Client: The target is a SufE family protein from Proteiniphilum sp.

Target sequence: MTLKDYQDLFVDEFALFDQWSDKYNLLIEYADSSPRRLTQDLLRHRISNCLSRTYFRAENIDGMISIEGWSNSSIMHGLIVYIKKMFHNIPVQDLREVPIDFHVRSGLVDHVTPFRKAAILEIIERINVLLENKT

Starting nanobody: EVQLQESGGGLVQAGGSLRLSCAASGSISSIFSMGWYRQAPGKQREVVAVIFGKGLIYYVDSVKGRFTISRDNAKNTVYLQMNSLKPEDTAVYYCNVRDFRGLLRSEWGKGTLVTVSS

In silico complex, binder last:
């Protein structure tokens, strides 16, 4: 699946449910799909505007996107888990052709608290700056 | 590879009931969701019901209160209990499985025909 396909899938699954409580339960399903691990290295990468303890790192490793993250909030952690899978085996250069917009298209950032919105936007920005890589 | 085997389709009179089963076998690492879709003649395939690992459930409005989805995680099997069947429920019913640990792959069964006569 491509980066566009993963974003479209998120939007489509989110749209199955009318109630926000069910949409949040979907994010919790994502969170529970894999073990949560918080590493010592990740502690240096805290999301600054989040009320929950949330850590996120995006890196360019040999031209490929590498993502690690963790949150004590199941909603935020579920989002991070999906993002990590979305960028699995994705070259940094693909960001030129496929903008990251699933969080807007799904309506997620329009419905969460201002603190969660700021946290989500900070996560997305940490990915987007990989394209502007300093050499 | 994941293989899906549907069963339980057939011919039933309106107001009747059927129970569909779909067993998943093969290289199953982690199943994120299991679901039922249907395709009536001349129509596009539509979602009927989806069940997730923690019990979150979706139903299309036309089957709410009549259909019940359930899963047996030990057997990797999803069921669709279809009650109060109507002629408009006539379709080929397809099982679908999503694996979340890999690449969010979607696997489809071959389908089972449900015919509801008036």
């Amino acid at each position: 699946m491509t980066l566009k396909d993963y974003q479209d899938l998120f939007v489509d699954e989110f749209a199955l449910f009318d109630q926000w409580s069910d949409k949040y339960n979907l994010l919790i399903e994502y969170a529970d799909s894999s073990p949560r691990r918080l590493t010592q290295d990740l502690l240096r990468h805290r999301i600054s505007n989040c009320l929950s303890r949330t850590y996120f790192r995006a890196e360019n490793i040999d031209g490929m996107i590498s993502i690690e993250g963790w949150s004590n909030s199941s909603i935020m952690h579920g989002l991070i888990v999906y993002i990590k899978k979305m960028f699995h085996n994705i070259p940094v250069q693909d960001l030129r052709e496929v903008p990251i917009d699933f969080h807007v298209r799904s309506g997620l950032v329009d419905h969460v608290t201002p603190f969660r919105k700021a946290a989500i936007l900070e996560i997305i920005e940490r990915i987007n700056v990989l394209l502007e890589n300093k050499t | 590879e994941v293989q899906l085997q549907e069963s339980g389709g057939g011919l039933v009179q309106a107001g009747g009931s059927l129970r569909l089963s779909c067993a998943a076998s093969g290289s199953i690492s982690s199943i994120f969701s299991m679901g039922w879709y249907r395709q009536a003649p001349g129509k596009q395939r539509e979602v009927v019901a989806v069940i997730f690992g923690k019990g979150l459930i979706y139903y299309v409005d036309s089957v709410k209160g009549r259909f019940t989805i359930s899963r047996d995680n030990a057997k990797n099997t999803v069921y669709l209990q279809m009650n109060s069947l109507k002629p408009e429920d006539t379709a080929v019913y397809y099982c679908n499985v999503r694996d979340f640990r890999g690449l969010l792959r979607s696997e489809w069964g071959k389908g089972t025909l449900v015919t509801v006569s008036s």

Consultant: The structures and binding effects discussed here are all computed predictions, not measurements.

Client: Numbering each chain sequentially, what does the nanobody edit p.Lys54Arg do?

Consultant: Lys54, in CDR2, forms a salt bridge with target Asp32 and a backbone hydrogen bond to target Glu29. Predicted binding is improved, and this candidate becomes the working design. Arginine keeps both interactions and also reaches target Ile28, so the gain probably comes from covering more surface while staying positive.

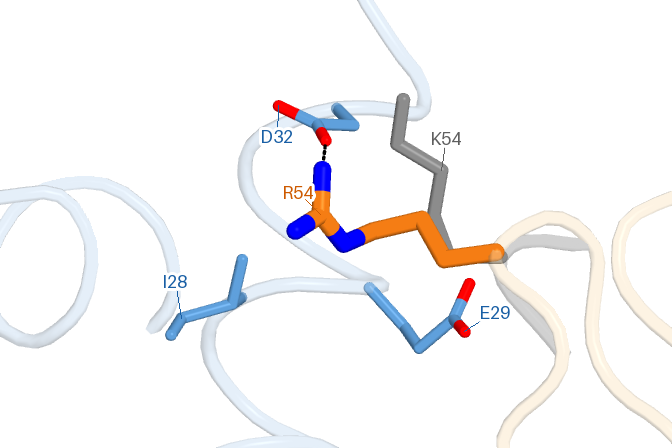
The edit p.Lys54Arg, with the old side chain gray, the new one orange, and target Ile28, Glu29 and Asp32 blue. The close-ups each come from a single predicted structure, whose polar contacts are dashed; the text goes by what most predictions agree on, which may be fewer bonds.

Client: What about p.Arg54Thr + p.Arg98Ile?

Consultant: Arg54 pairs with target Asp32, while Arg98, in CDR3, pairs with target Glu13 and rests against Leu9. Predicted binding is greatly reduced, and the nanobody has no reliable placement. Removing two salt bridges is a plausible cause, though the edits cannot be judged separately.

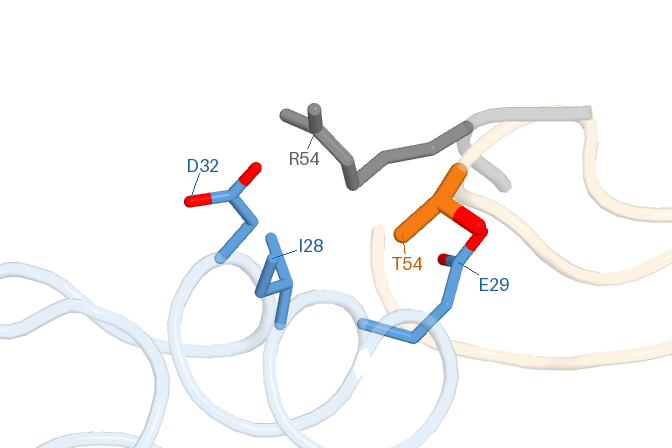
The edit p.Arg54Thr, overlaid on the earlier pose, with target Ile28, Glu29 and Asp32.

Client: And p.Phe32Val + p.Phe52Asp?

Consultant: Phe32, in CDR1, lies against target Glu29 and Tyr30; Phe52, in CDR2, meets target Phe17, Leu26 and Glu29. The pair sharply reduces predicted binding and leaves no trustworthy pose. Two rings disappear and an acid arrives near target Glu29, and either change could be responsible.

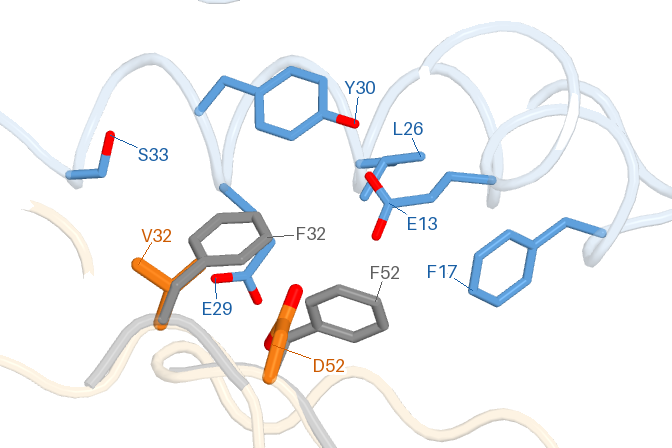
The edits p.Phe32Val + p.Phe52Asp, overlaid on the earlier pose, with target Glu13, Phe17, Leu26, Glu29, Tyr30 and Ser33.

Client: How does p.Gly53Ala + p.Leu56Ala fare?

Consultant: Gly53 makes a backbone hydrogen bond to target Glu29, and Leu56 nestles among target Phe17, Asp22, Asn25, Leu26 and Glu29. Predicted binding is much reduced, with the pose uncertain. Alanine probably cannot fill leucine's space, but this candidate does not isolate that edit.

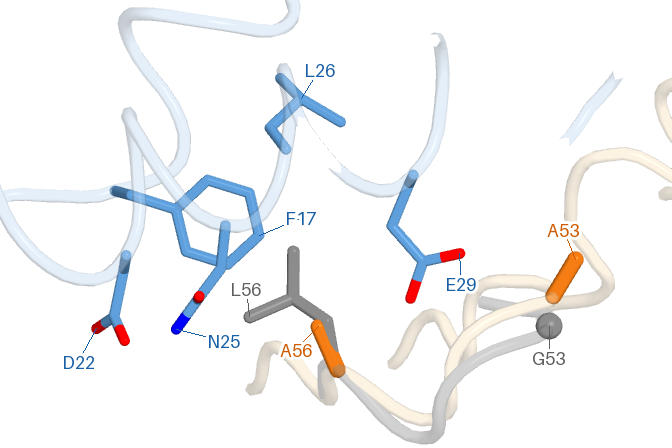
The edits p.Gly53Ala + p.Leu56Ala, overlaid on the earlier pose, with target Phe17, Asp22, Asn25, Leu26 and Glu29.

Client: What happens with p.Arg54Tyr?

Consultant: Arg54 spans target Ile28, Glu29 and Asp32. With tyrosine, predicted binding is greatly reduced, and no dependable arrangement emerges. A neutral ring cannot replace the salt bridge, which suggests that this position needs charge more than bulk.

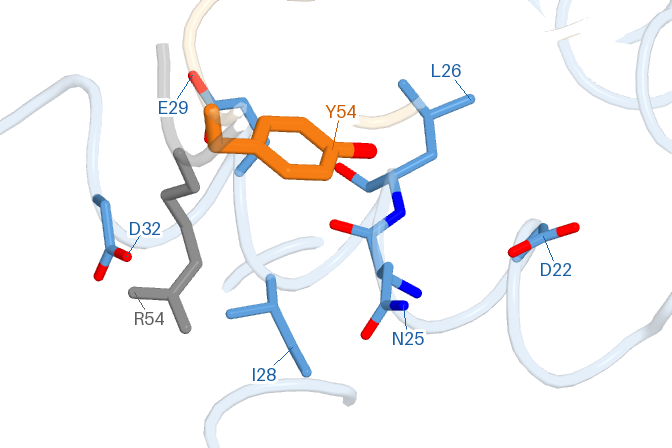
The edit p.Arg54Tyr with target Asp22, Asn25, Leu26, Ile28, Glu29 and Asp32.

Client: And with p.Arg98Phe?

Consultant: Arg98 touches target Leu9 and offsets the charge of Glu13. This candidate has reduced predicted binding. Phe98 finds no stable partner on the target, and the lost salt bridge likely outweighs the packing that binder Phe32 and Phe100 pick up.

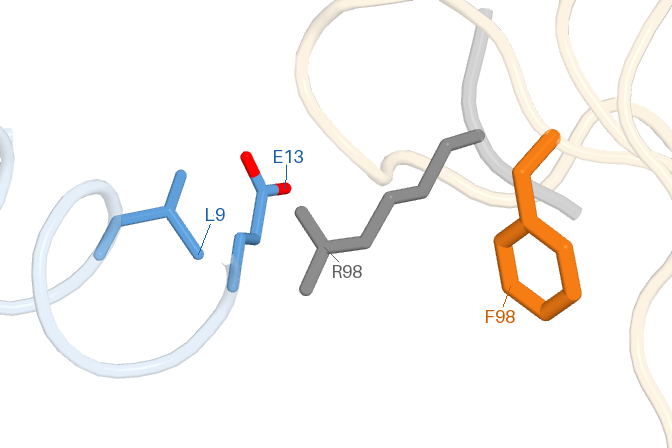
The edit p.Arg98Phe with target Leu9 and Glu13.

Client: What does p.Phe52Tyr do?

Consultant: Phe52 sits against target Phe17, Leu26 and Glu29. Predicted binding is greatly improved, so Tyr52 joins Arg54 in the working design. The ring keeps its neighbors and now also touches and hydrogen-bonds to target Glu13, although binder Arg98 loses contact with target Leu9. The added hydroxyl seems to supply a polar interaction while preserving the ring's hydrophobic fit.

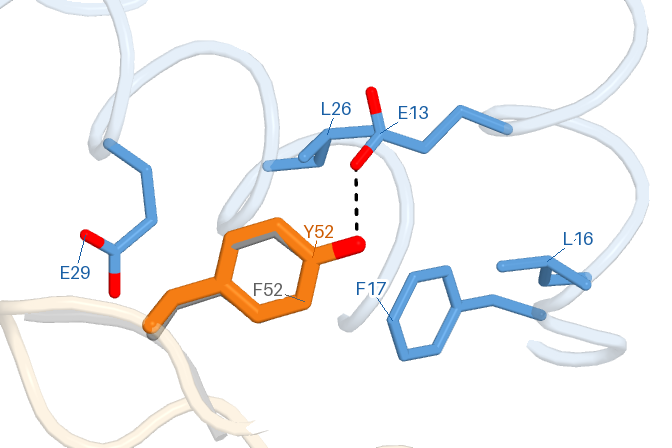
The edit p.Phe52Tyr with target Glu13, Leu16, Phe17, Leu26 and Glu29.

Client: How about p.Arg54Ile + p.Ile57Tyr?

Consultant: Arg54 holds the salt bridge to target Asp32, whereas Ile57 only grazes target Phe17. Together the edits strongly reduce predicted binding. Ile54 retains target Ile28 and Glu29, including the backbone bond, but loses Asp32; Tyr57 stays marginal. The missing charge is the likelier cause, though Tyr57 may contribute.

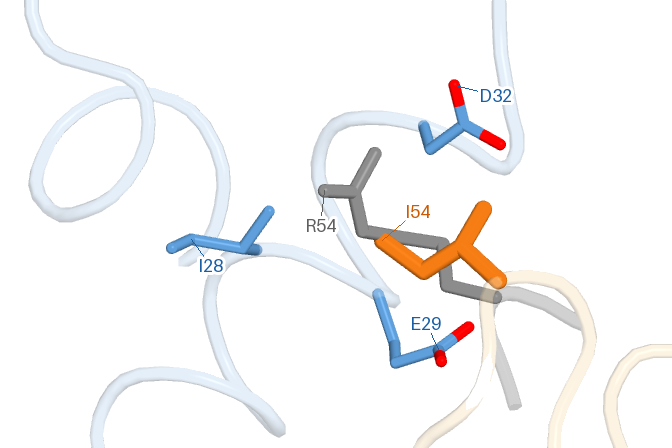
The edit p.Arg54Ile with target Ile28, Glu29 and Asp32.

Client: What comes of p.Gly53Ser?

Consultant: Gly53 engages target Glu29 through its backbone. Predicted binding is essentially unchanged, and the working design keeps glycine. Serine retains that bond and adds another to Glu29, as do the backbones of binder Gly55 and Leu56, so the contacts do not explain the lack of gain. Tolerance of a small side chain here does point toward p.Leu56Ala as the problem in the double alanine candidate.

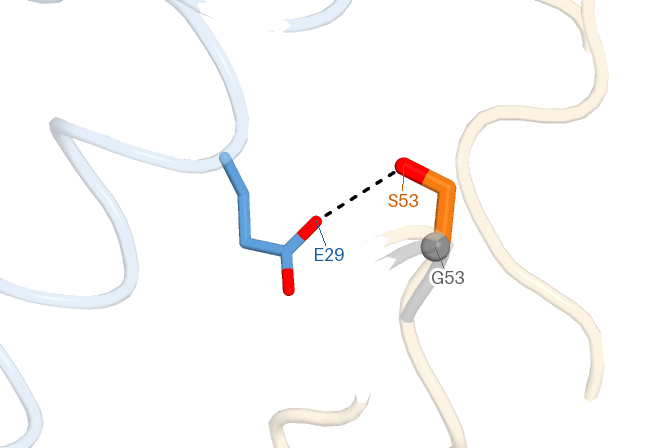
The edit p.Gly53Ser with target Glu29.

Client: And p.Phe32Thr?

Consultant: Phe32 leans on target Glu29 and Tyr30. The result is a large reduction in predicted binding. Threonine merely brushes target Ser33, and binder Phe100, Leu103 and Leu104 also shed contacts. The large ring probably both fills space and helps seat CDR3.

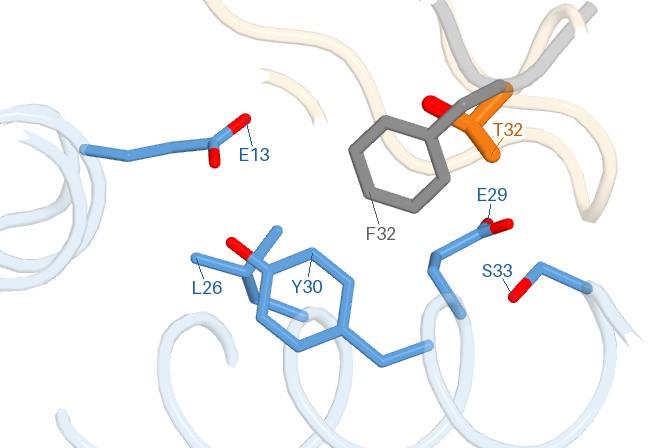
The edit p.Phe32Thr with target Glu13, Leu26, Glu29, Tyr30 and Ser33.

Client: What about p.Leu56Arg?

Consultant: Leu56 touches the target's hydrophobic Phe17 and Leu26, along with Asp22, Asn25 and Glu29. Predicted binding is sharply reduced, without a credible pose. Despite the nearby acids, this spot appears to need a snug nonpolar side chain.

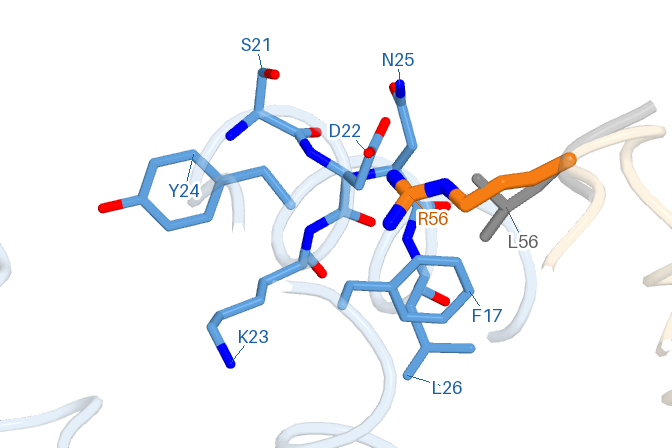
The edit p.Leu56Arg, overlaid on the earlier pose, with target Phe17, Ser21, Asp22, Lys23, Tyr24, Asn25 and Leu26.

Client: How does p.Phe100Glu turn out?

Consultant: Phe100, in CDR3, contacts target Ser33, Ser34, Val81 and Lys85, with a backbone hydrogen bond to that lysine. Predicted binding stays about the same, and the working design retains phenylalanine. Glu100 keeps only the backbone bond. The ring may therefore be dispensable, or a negative charge near Lys85 may compensate, although no salt bridge appears.

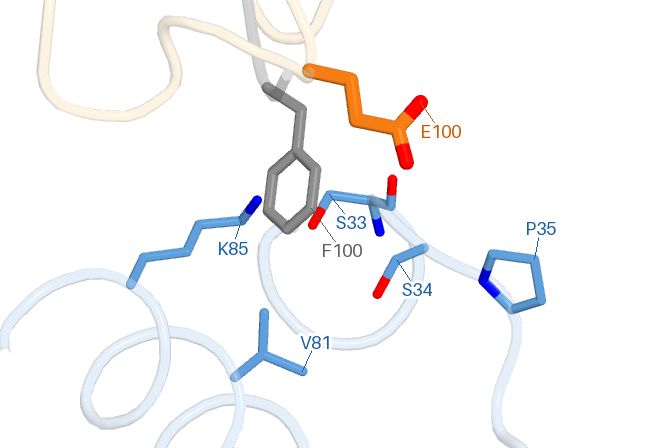
The edit p.Phe100Glu with target Ser33, Ser34, Pro35, Val81 and Lys85.

Client: And p.Phe32Val + p.Leu56Glu?

Consultant: Phe32 covers target Glu29 and Tyr30, and Leu56 covers the target patch around Phe17 and Leu26. Predicted binding is greatly reduced, and the nanobody's placement is unresolved. Valine removes the ring, while glutamate would bring negative charge near target Asp22 and Glu29. Both could hurt, in unknown proportions.

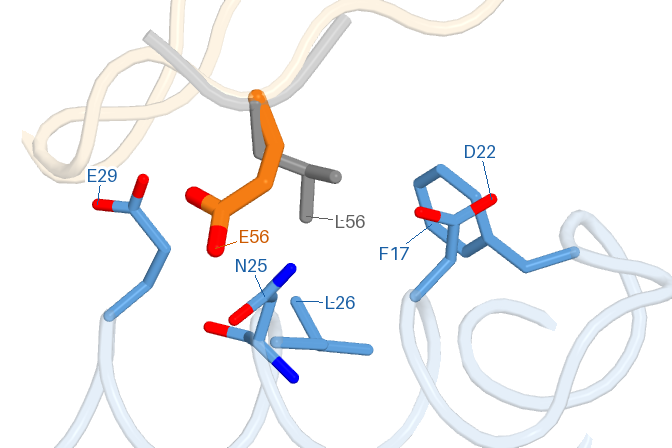
The edit p.Leu56Glu, overlaid on the earlier pose, with target Phe17, Asp22, Asn25, Leu26 and Glu29.

Client: What is the effect of p.Gly55Thr?

Consultant: Gly55 has only glancing contact with target Glu29. Threonine leaves predicted binding much reduced. It hardly meets the target either, but its neighbors suffer: binder Tyr52 and Gly53 lose interactions with target Glu29, and Arg54 loses target Ile28. Glycine probably permits a CDR2 turn that a branched residue distorts.

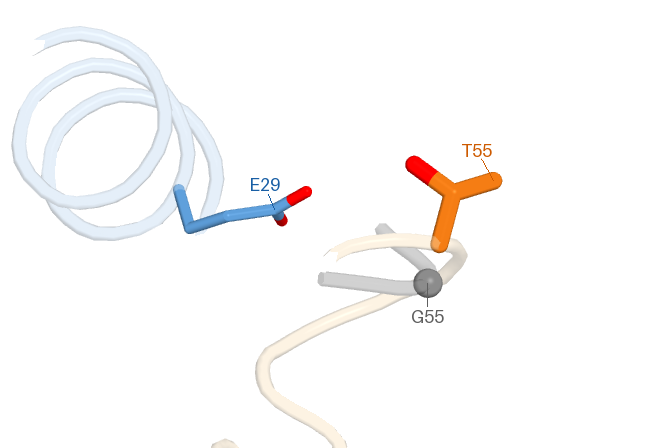
The edit p.Gly55Thr with target Glu29.

Client: What about p.Tyr58Phe + p.Gly102Asn?

Consultant: Tyr58, in CDR2, rests on target Leu16 and Phe17; Gly102, in CDR3, has no consistent contact. Predicted binding is improved, and both edits enter the working design. Phe58 keeps the same partners, and Asn102 skims target Tyr6. Binder Leu103 trades target His88 for Tyr6 and Tyr82, while binder Leu104 trades target Tyr30 and Tyr82 for Thr2. Either the less polar ring or this CDR3 rearrangement could account for the gain.

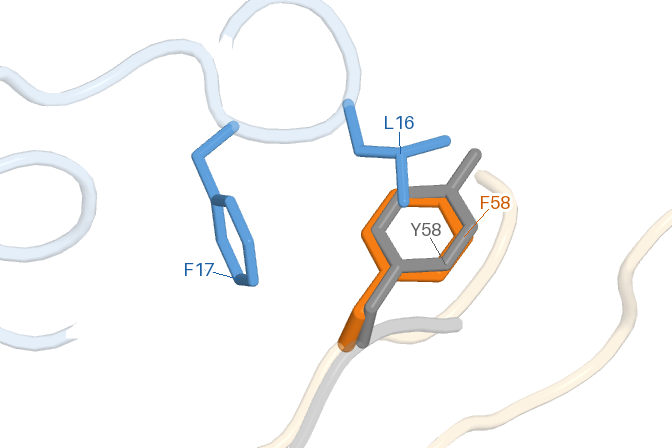
The edit p.Tyr58Phe with target Leu16 and Phe17.

Client: Which design is best overall?

Consultant: The one carrying p.Phe52Tyr + p.Lys54Arg + p.Tyr58Phe + p.Gly102Asn. Its predicted binding is greatly improved over the start, and its interface is modeled with confidence.

Final nanobody: EVQLQESGGGLVQAGGSLRLSCAASGSISSIFSMGWYRQAPGKQREVVAVIYGRGLIFYVDSVKGRFTISRDNAKNTVYLQMNSLKPEDTAVYYCNVRDFRNLLRSEWGKGTLVTVSS

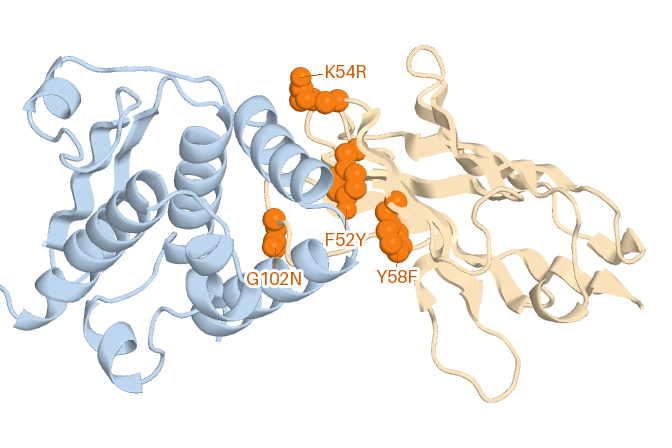
The whole final complex, with the target pale blue, the binder pale orange, and side chains that differ from the start as orange spheres.

Client: So what does this target want from a binder?

Consultant: The predictions favor hydrophobic cover for target Phe17 and Leu26, with positive or hydrogen-bonding partners for the surrounding Glu13, Glu29 and Asp32. The binder's CDR2 supplies much of this: tyrosine at 52 for packing and a hydrogen bond, arginine at 54 for charge and reach, glycine at 55 probably for loop shape, and leucine at 56 for nonpolar fit. A ring at 58 covers target Leu16 and Phe17.

Elsewhere on the binder, they favor phenylalanine at 32 and arginine at 98. Leu103 and Leu104 add packing, though no candidate tests them, while serine at 53 and glutamate at 100 are tolerated without benefit. The predictions argue against removing the positive charge at 54 or 98, shrinking the ring at 32, putting a branched residue at 55, or placing a charge at 56.